Nanobody variants against a helix-turn-helix protein

The starting design is a 120-residue nanobody with no reliably predicted position on its target, a helix-turn-helix protein from Desulfovibrionaceae (possibly one domain of a longer chain). All structures and outcomes here are computed, not measured.

Target sequence: MINQTSDSAQAPFTAETIPTHFLRRAWMENIGLTNVKLAKRFDLTPARVSSIIRGGECPQKYIDILRKEYEMPEDLLPDRSIEKPGPKPKTK

Starting design: EVQLVESGGGLVQPGGSLTLSCAASGSTFNAFVMAWYRQAPGKKRELVAGIMRSGSTEYMDSVKGRFTISRDNAKNSVYLQMNSLRAEDTAVYYCAALVLRRGGRTELYWGQGTLVTVSS

Folding the sequences together gives this model.
Amino acid sequence: MINQTSDSAQAPFTAETIPTHFLRRAWMENIGLTNVKLAKRFDLTPARVSSIIRGGECPQKYIDILRKEYEMPEDLLPDRSIEKPGPKPKTK
Amino acid sequence: EVQLVESGGGLVQPGGSLTLSCAASGSTFNAFVMAWYRQAPGKKRELVAGIMRSGSTEYMDSVKGRFTISRDNAKNSVYLQMNSLRAEDTAVYYCAALVLRRGGRTELYWGQGTLVTVSS
């Protein structure tokens, strides 16, 4: 529709459209950002950075760096880690 | 604005081959991801293969070793070579392009689709 008829709009990004981890990797490549460069900036291993980029949980401080220093689009930012002030109500 | 035109679909026997082509036109096109998707009747549209500007690729597991995506950045074109076709590859195949706009906003564009039918 978008390229052949009157409707040019498409649905918002979803996992069914393009997986977020693939978009995140592609965006990084477009600006010359690699997992190795991020690992150096974050003081993490490249493997830990790769896990974050593929959809792992990410401490807020690194999300802030991605947003602020690299201007990563909001839709592509990793999910925030949740750190609670105490143990779960648990004890179970 | 980006326009995507697919071609190369058709009827083919199991075990056969087809090459799909997708040309981007209409405006200065700077897609950083090109991809092929497919949608069989009654199924969700699914990513078949994607390729980054650098040439880095990803494939769904069921097509690895049989399909090859490639791109020509100078022509803003992407191709899908499909070999060893099977009945389950029957679908409408869509070219897709992801374009980065000002302010970091990303937009996804689709072609009209080209039908591939794999049948005896």
């Amino acid at each position: 529709m978008i390229n052949q008829t009157s409707d040019s709009a498409q649905a918002p990004f979803t996992a069914e459209t393009i997986p977020t981890h693939f978009l995140r990797r592609a965006w990084m490549e477009n600006i010359g950002l690699t997992n190795v460069k991020l690992a150096k900036r974050f003081d993490l291993t490249p493997a830990r950075v790769s896990s974050i980029i593929r959809g792992g949980e990410c401490p807020q401080k690194y999300i802030d760096i991605l947003r602020k220093e690299y201007e990563m689009p909001e839709d592509l930012l990793p999910d925030r880690s949740i750190e609670k002030p105490g143990p779960k109500p648990k004890t179970k | 604005e980006v326009q995507l035109v697919e071609s190369g679909g058709g009827l083919v026997q199991p075990g056969g081959s087809l090459t799909l082509s997708c040309a981007a036109s209409g405006s200065t096109f700077n897609a950083f991801v090109m991809a092929w998707y497919r949608q069989a009747p009654g199924k969700k549209r699914e990513l078949v293969a994607g390729i980054m500007r650098s040439g880095s690729t990803e494939y769904m597991d069921s097509v690895k070793g049989r399909f090859t995506i490639s791109r020509d950045n100078a022509k803003n074109s992407v191709y899908l070579q499909m070999n060893s076709l099977r009945a389950e590859d029957t679908a409408v195949y869509y070219c897709a392009a992801l374009v980065l706009r000002r302010g970091g906003r990303t937009e996804l564009y689709w072609g009209q689709g080209t039908l591939v039918t794999v049948s005896s």

Numbering is sequential along each chain, not by an antibody scheme. Every replacement is in the binder, and each variant is built on and compared with the template, the best design so far.

The first variant has leucine in place of Arg53 in CDR2 and threonine in place of Leu108 in CDR3, neither with known contacts. The predicted binding call is no change. The binder still finds no definite position, and the starting design remains the template.

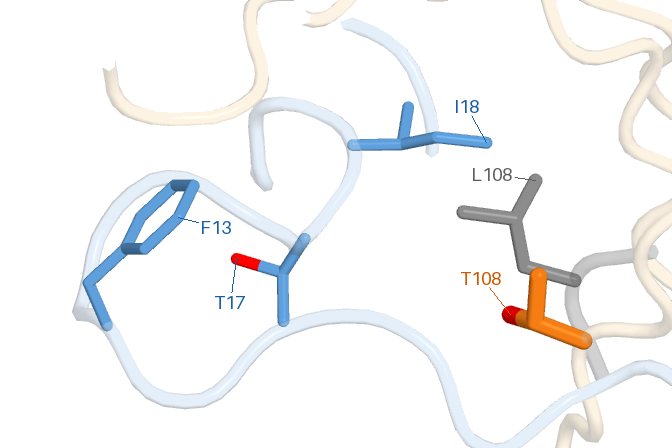
Threonine (orange) in place of Leu108 (gray), with target Phe13, Thr17 and Ile18 in blue. Only one of the repeated predictions is pictured each time, with dashes for its possible hydrogen bonds; the text counts only contacts that most of the models share.

Next come glutamine in place of Glu58 in CDR2 and tyrosine in place of Thr106 in CDR3. The calculations indicate that the pair is about neutral toward complex formation. Removing a charge and adding a ring leaves the placement unresolved, and neither is kept.

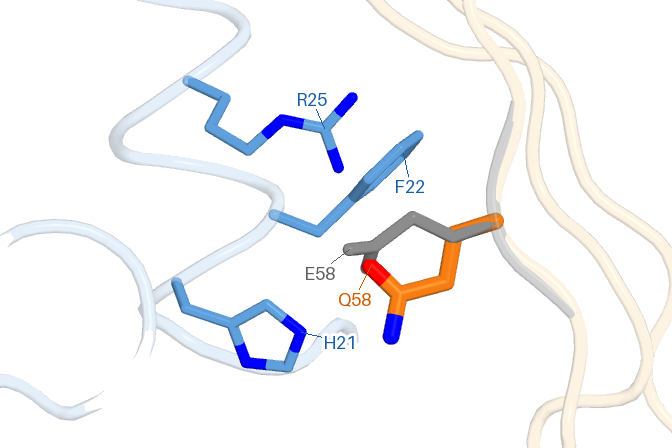
Glutamine in place of Glu58 near target His21, Phe22 and Arg25, with the old binder overlaid on the new pose.

Another variant puts tyrosine in place of Arg53 and lysine in place of Glu58, both in CDR2. Predicted binding is lower, so the template stands. There is no dependable structure to explain why.

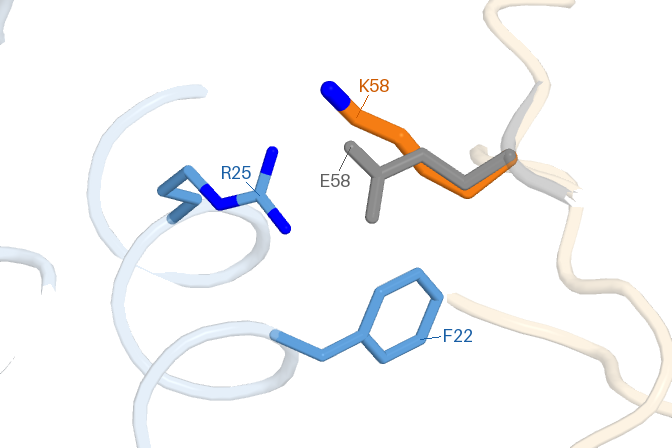
Lysine in place of Glu58 near target Phe22 and Arg25, with the old binder overlaid on the new pose.

Phenylalanine goes in place of Ser54 in CDR2, with isoleucine in place of Leu98 in CDR3. This variant shows essentially unchanged binding in the prediction. Its position is still uncertain, and both replacements are dropped.

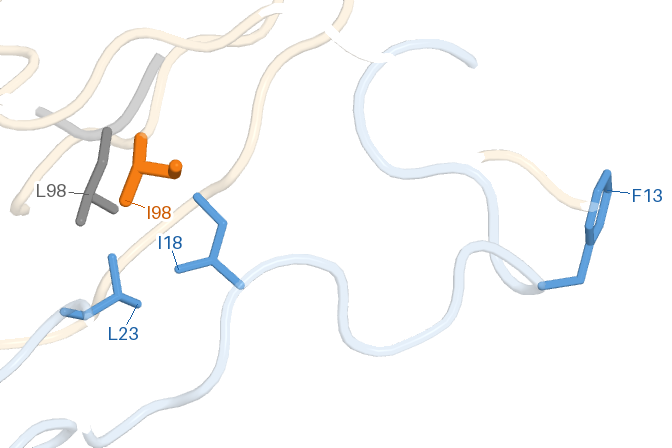
Isoleucine in place of Leu98, with target Phe13, Ile18 and Leu23.

Arginine in place of Met52 in CDR2 comes with serine in place of Arg105 in CDR3. The computed binding call is a gain, and this becomes the template. The binder now has a defined position: Arg52 lies against target Phe22, Arg25 and Ala26 and forms a salt bridge with target Glu29, while Ser105 makes no lasting contact. Arginine's long stem and charged tip plausibly suit this partly nonpolar, partly charged helix face, but either replacement could be responsible.

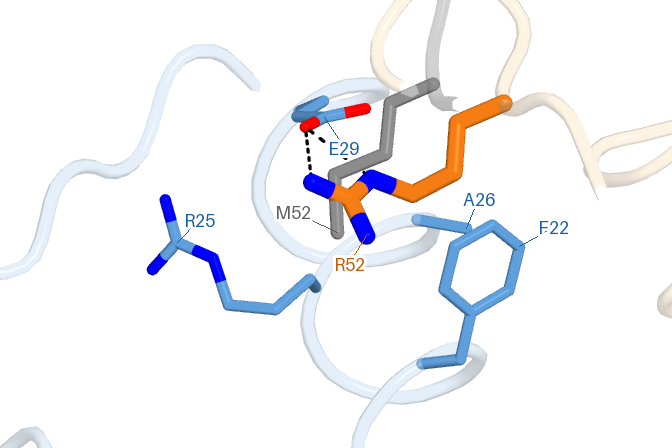
Arginine in place of Met52, with target Phe22, Arg25, Ala26 and Glu29.

Leucine goes in place of Val33, a CDR1 residue touching target Phe22 and Leu23, and threonine in place of the salt-bridging Arg52. The calculations find the pair roughly neutral, and the template stays. The binder shifts, with Leu33 meeting target Ile18, Phe22 and Ala26, and both Thr52 and Ser56 hydrogen bonding to target Glu29. Binder Leu100 leaves target Pro73, and binder Arg102 loses its salt bridge to target Glu71. The gains and losses seem to cancel.

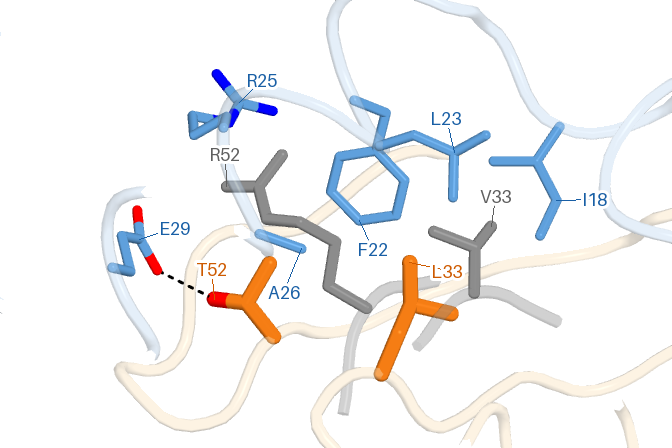
Threonine in place of Arg52 and leucine in place of Val33, with target Ile18, Phe22, Leu23, Ala26 and Glu29.

Arginine goes in place of Phe32, whose ring in CDR1 rests on target Ala26 and Trp27. Predicted binding is far lower, and the variant is discarded. The binder no longer has a reliable position. A long, positively charged side chain probably fits poorly at this spot on the helix.

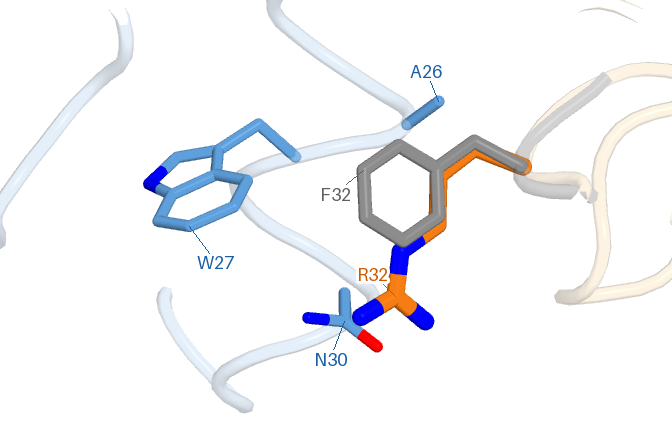
Arginine in place of Phe32 near target Ala26, Trp27 and Asn30, with the variant overlaid on the earlier pose.

Lysine in place of Arg52, the partner of target Glu29, is paired with arginine in place of Gly104, which grazes target Pro73, Glu74 and Asp75 from CDR3. The variant shows reduced binding in the prediction and is not kept. Its placement is uncertain even though lysine preserves the charge. Lysine's different tip or the loss of glycine's flexibility could be the cause.

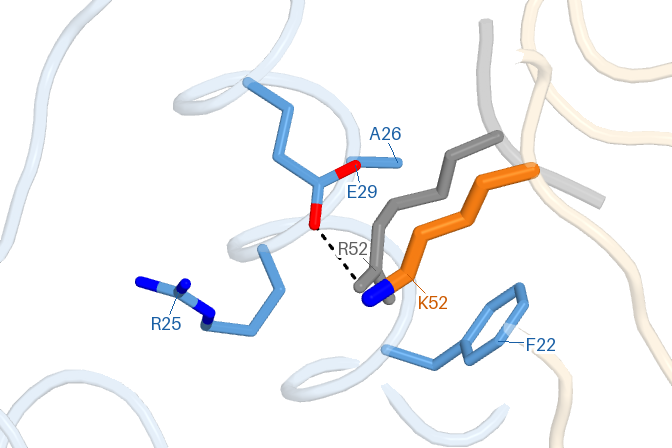
Lysine in place of Arg52, with target Phe22, Arg25, Ala26 and Glu29.

Leucine goes in place of Glu58, which sits against target Phe22. The predicted binding call is a gain, and Leu58 enters the template. The binder shifts, and the leucine touches both Pro19 and Phe22 of the target. These nonpolar rings likely prefer a hydrocarbon neighbor to a carboxylate that must shed water. Glutamine and lysine here were part of variants that brought no benefit, which fits this reading.

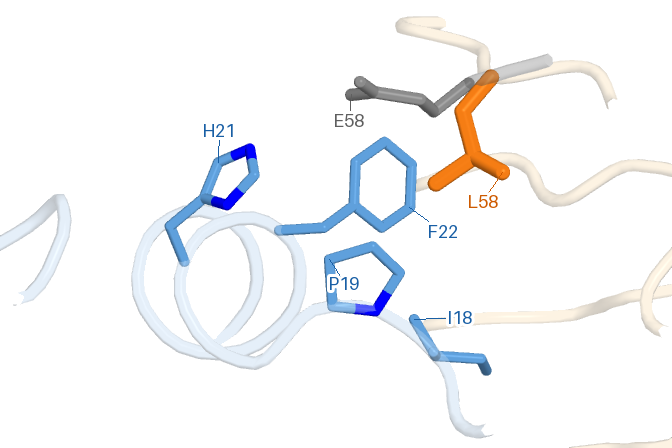
Leucine in place of Glu58, with target Ile18, Pro19, His21 and Phe22.

Glutamate goes in place of Leu108, which touches target Ile2. The calculations indicate little effect on complex formation, so leucine stays. In a shifted pose, Glu108 meets target Phe13 and Thr14 and hydrogen bonds to the latter's backbone, while framework Tyr37 bonds to target Thr17. Binder Arg102 and Thr106 lose their links to target Glu71 and Asp75, apparently trading one edge of the site for the other.

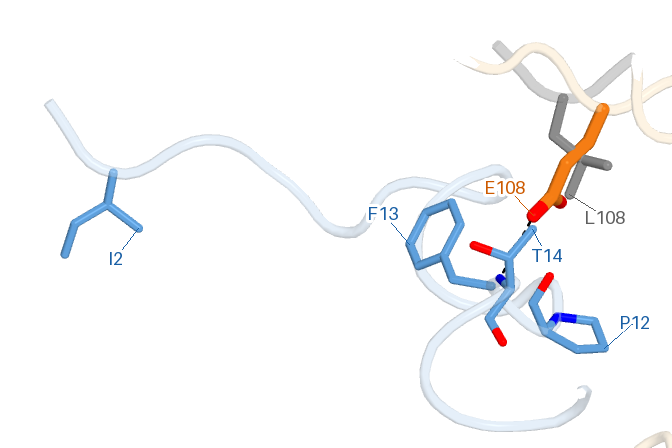
Glutamate in place of Leu108, with target Ile2, Pro12, Phe13 and Thr14.

Asparagine goes in place of Ser56 in CDR2, which brushes target Phe22 and Glu29, and leucine in place of Gly104, which skims target Pro73 and Glu74. Modelled binding is steady, and the template is unchanged. Asn56 stays marginal, and Leu104 makes a main-chain hydrogen bond with target Glu74. Neither new side chain appears to add much.

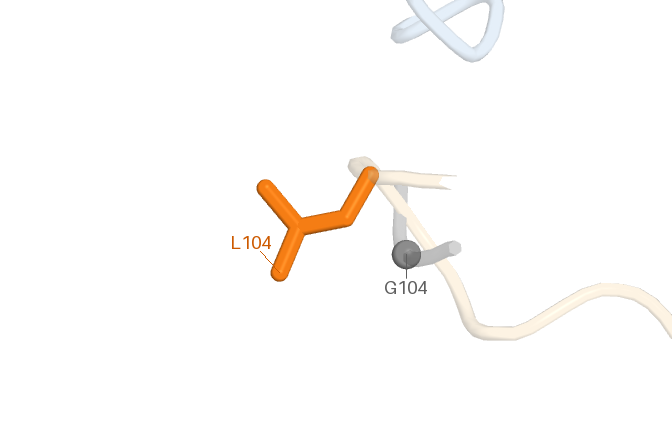
Leucine in place of Gly104, with the old binder overlaid on the new pose and no target residue near enough to draw.

In CDR3, tyrosine goes in place of Leu98, which touches target Leu23, and serine in place of Leu100, which lies against target Trp27, Pro73 and Leu76. The variant shows improved binding in the prediction and becomes the template. Tyr98 spans target Ile18 and Leu23, while Ser100 only grazes target Trp27 and Pro73. The ring's wider nonpolar coverage may outweigh the packing lost at 100, though the two effects are not separated.

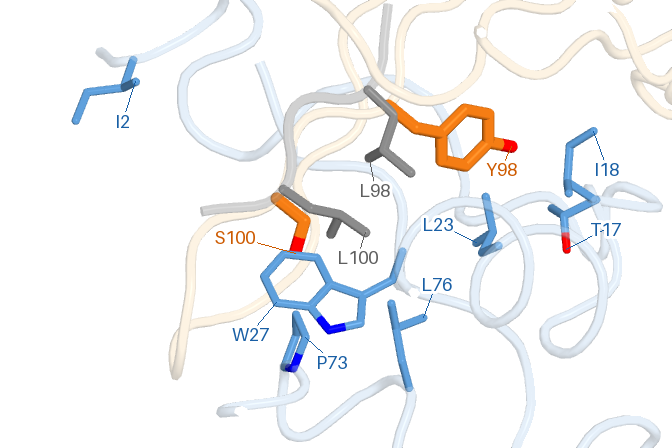
Serine in place of Leu100 and tyrosine in place of Leu98, with target Ile18, Leu23, Trp27, Pro73 and Leu76.

In CDR2, phenylalanine goes in place of Ile51, at the fringe of target Phe22, and tyrosine in place of Arg52, still paired with target Glu29. The computed binding call is a loss, and neither is kept. Phe51 finds no stable contact, and Tyr52 touches target Ala26 and hydrogen bonds to the backbone of target Phe22. The binder moves, bringing Arg53 and Ser54 onto target Asn30 and Glu29 but pulling Val33 off target Phe22 and Leu58 off target Pro19. Two adjacent rings may be too bulky for the previous fit.

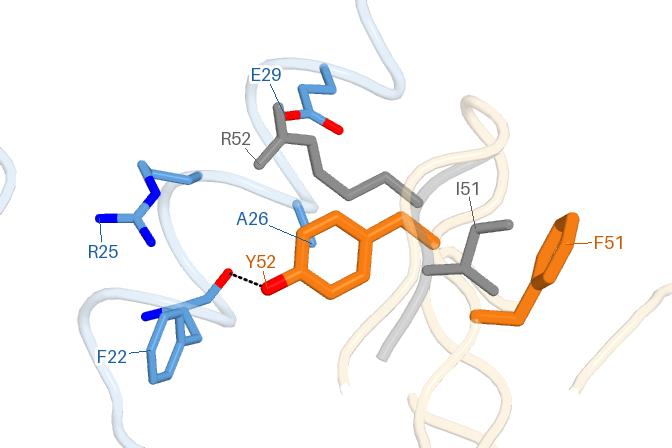
Tyrosine in place of Arg52 and phenylalanine in place of Ile51, with target Phe22, Arg25, Ala26 and Glu29.

Phenylalanine in place of the same Arg52 comes with alanine in place of Gly104, whose backbone now hydrogen bonds to that of target Glu74. The calculations indicate a neutral result, and the template holds. Phe52 lies on target Arg25, Ala26 and Glu29, and Ala104 lacks the backbone bond. Val33 and Leu58 lose the same contacts as in the preceding variant, while Ser105 reaches target Asp75. Those losses alone therefore seem not to explain the preceding drop, and the salt bridge at 52 looks dispensable.

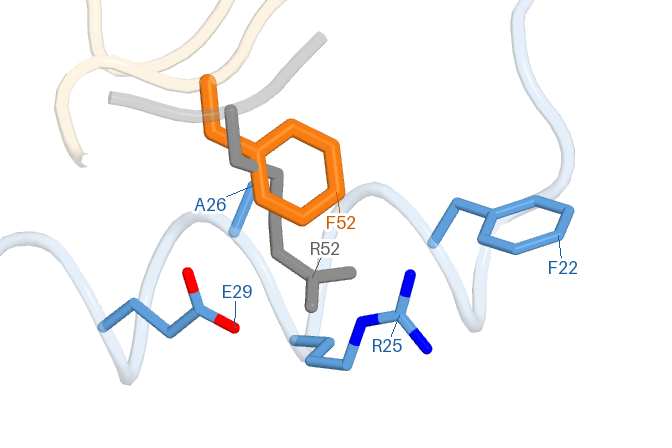
Phenylalanine in place of Arg52, with target Phe22, Arg25, Ala26 and Glu29.

Proline goes in place of Tyr98, which covers target Ile18 and Leu23, and threonine in place of Glu107, a CDR3 residue with no regular target partner. Predicted binding is lower, and the template is retained. Pro98 touches the same residues, binder Tyr37 gains a bond to the backbone of target Glu16, and Ser100 settles on target Trp27, while binder Phe32 leaves target Leu76. These contacts do not readily explain the loss, though proline's smaller surface or constrained backbone may matter.

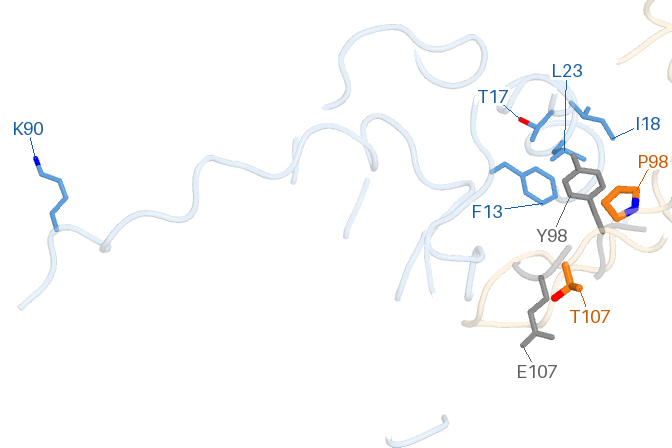
Proline in place of Tyr98 and threonine in place of Glu107, with target Phe13, Thr17, Ile18, Leu23 and Lys90.

Glutamate goes in place of Phe32, now against target Leu23, Ala26, Trp27 and Leu76, and arginine in place of Ser105, which brushes target Pro73 and Asp75. The variant shows improved binding in the model and becomes the template. Glu32 touches target Ala26 and hydrogen bonds to target Asn30, Arg105 rests against target Asp75, and Ser100 closes onto target Trp27. The new hydrogen bond and a positive charge beside an acidic stretch may together repay the lost ring contacts.

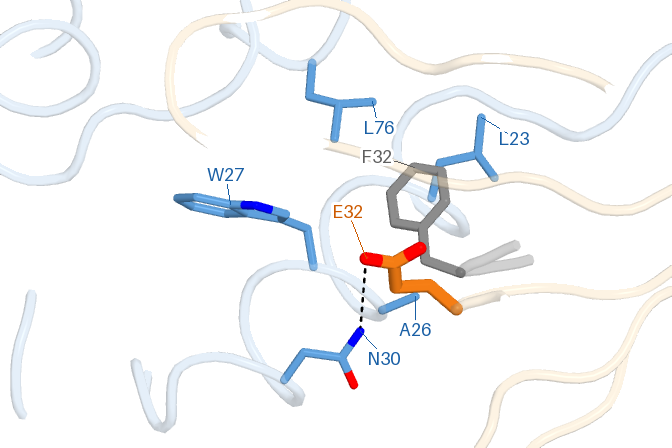
Glutamate in place of Phe32, with target Leu23, Ala26, Trp27, Asn30 and Leu76.

Methionine returns in place of Arg52, which runs along the target helix from Phe22 to Glu29. The predicted binding call is no change, so arginine stays. Met52 keeps the packing on target Phe22, Arg25 and Ala26 without the salt bridge. Binder Arg53 loses its hydrogen bond to target Asn30, and binder Arg102 gains one to the backbone of target Tyr70. In this template, packing at 52 seems to be enough.

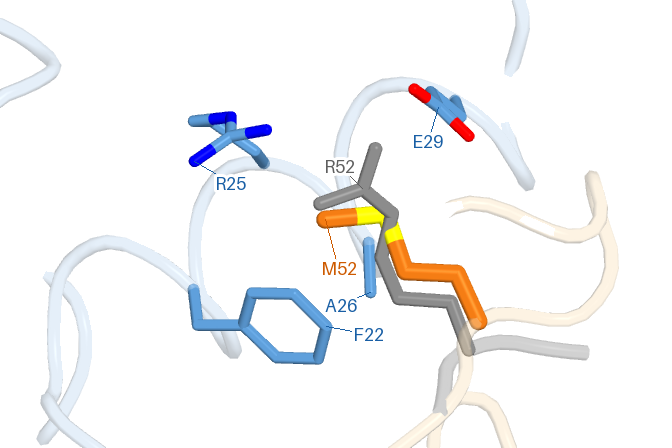
Methionine in place of Arg52, with target Phe22, Arg25, Ala26 and Glu29.

Phenylalanine returns in place of Glu32, the partner of target Asn30, with serine in place of Gly104, which bonds to the backbone of target Glu74. The calculations indicate that the pair disfavors complex formation, and it is dropped. Phe32 touches target Leu23, Ala26, Trp27, Asn30 and Leu76, but both hydrogen bonds are gone and Ser104 makes only glancing contact. Broader packing apparently fails to compensate, though either replacement could be at fault.

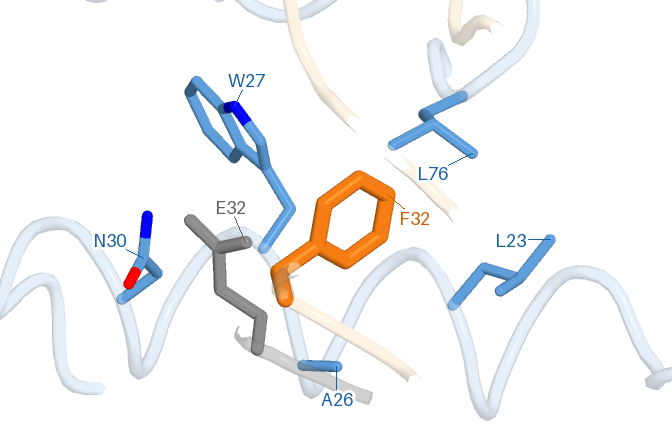
Phenylalanine in place of Glu32, with target Leu23, Ala26, Trp27, Asn30 and Leu76.

The best design overall carries Glu32, Arg52, Leu58, Tyr98 and Ser100, with position 105 back to its original arginine. It has a confidently modelled interface and is predicted to bind far better than the starting design.

Final design: EVQLVESGGGLVQPGGSLTLSCAASGSTFNAEVMAWYRQAPGKKRELVAGIRRSGSTLYMDSVKGRFTISRDNAKNSVYLQMNSLRAEDTAVYYCAAYVSRRGGRTELYWGQGTLVTVSS

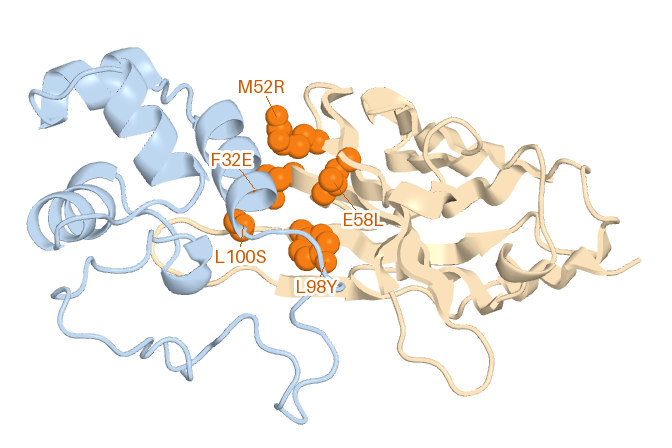
The final complex, with the target pale blue, the binder pale orange and the side chains that differ from the start as orange spheres.

The predictions favor a binder that covers the target's nonpolar patch of Ile18, Pro19, Phe22 and Leu23. Leucine at binder position 58 is the best-supported choice, since its gain comes from a single replacement. An aromatic ring at 98 and valine at 33 add to the cover, while binder Ala35, Tyr37 and Leu47 meet the target loop from Glu16 to Ile18.

Around that patch, the favored contacts are mostly polar. Binder Glu32 and Arg53 hydrogen bond to target Asn30, and binder Arg52 and Ser54 engage target Glu29. Position 52 is fairly tolerant, with methionine predicted to serve about as well as arginine. In CDR3, a small serine at 100 rests on target Trp27, and the stretch from Arg102 to Thr106 meets target Glu71, Glu74 and Asp75 with positive side chains and hydrogen bonds, including backbone bonds from glycines 103 and 104.

The predictions argue most clearly against arginine at 32. They also disfavor proline at 98, adjacent rings at 51 and 52, tyrosine at 53 with lysine at 58, lysine at 52 with arginine at 104, and phenylalanine at 32 with serine at 104, although each of these cautions rests on a variant with two replacements.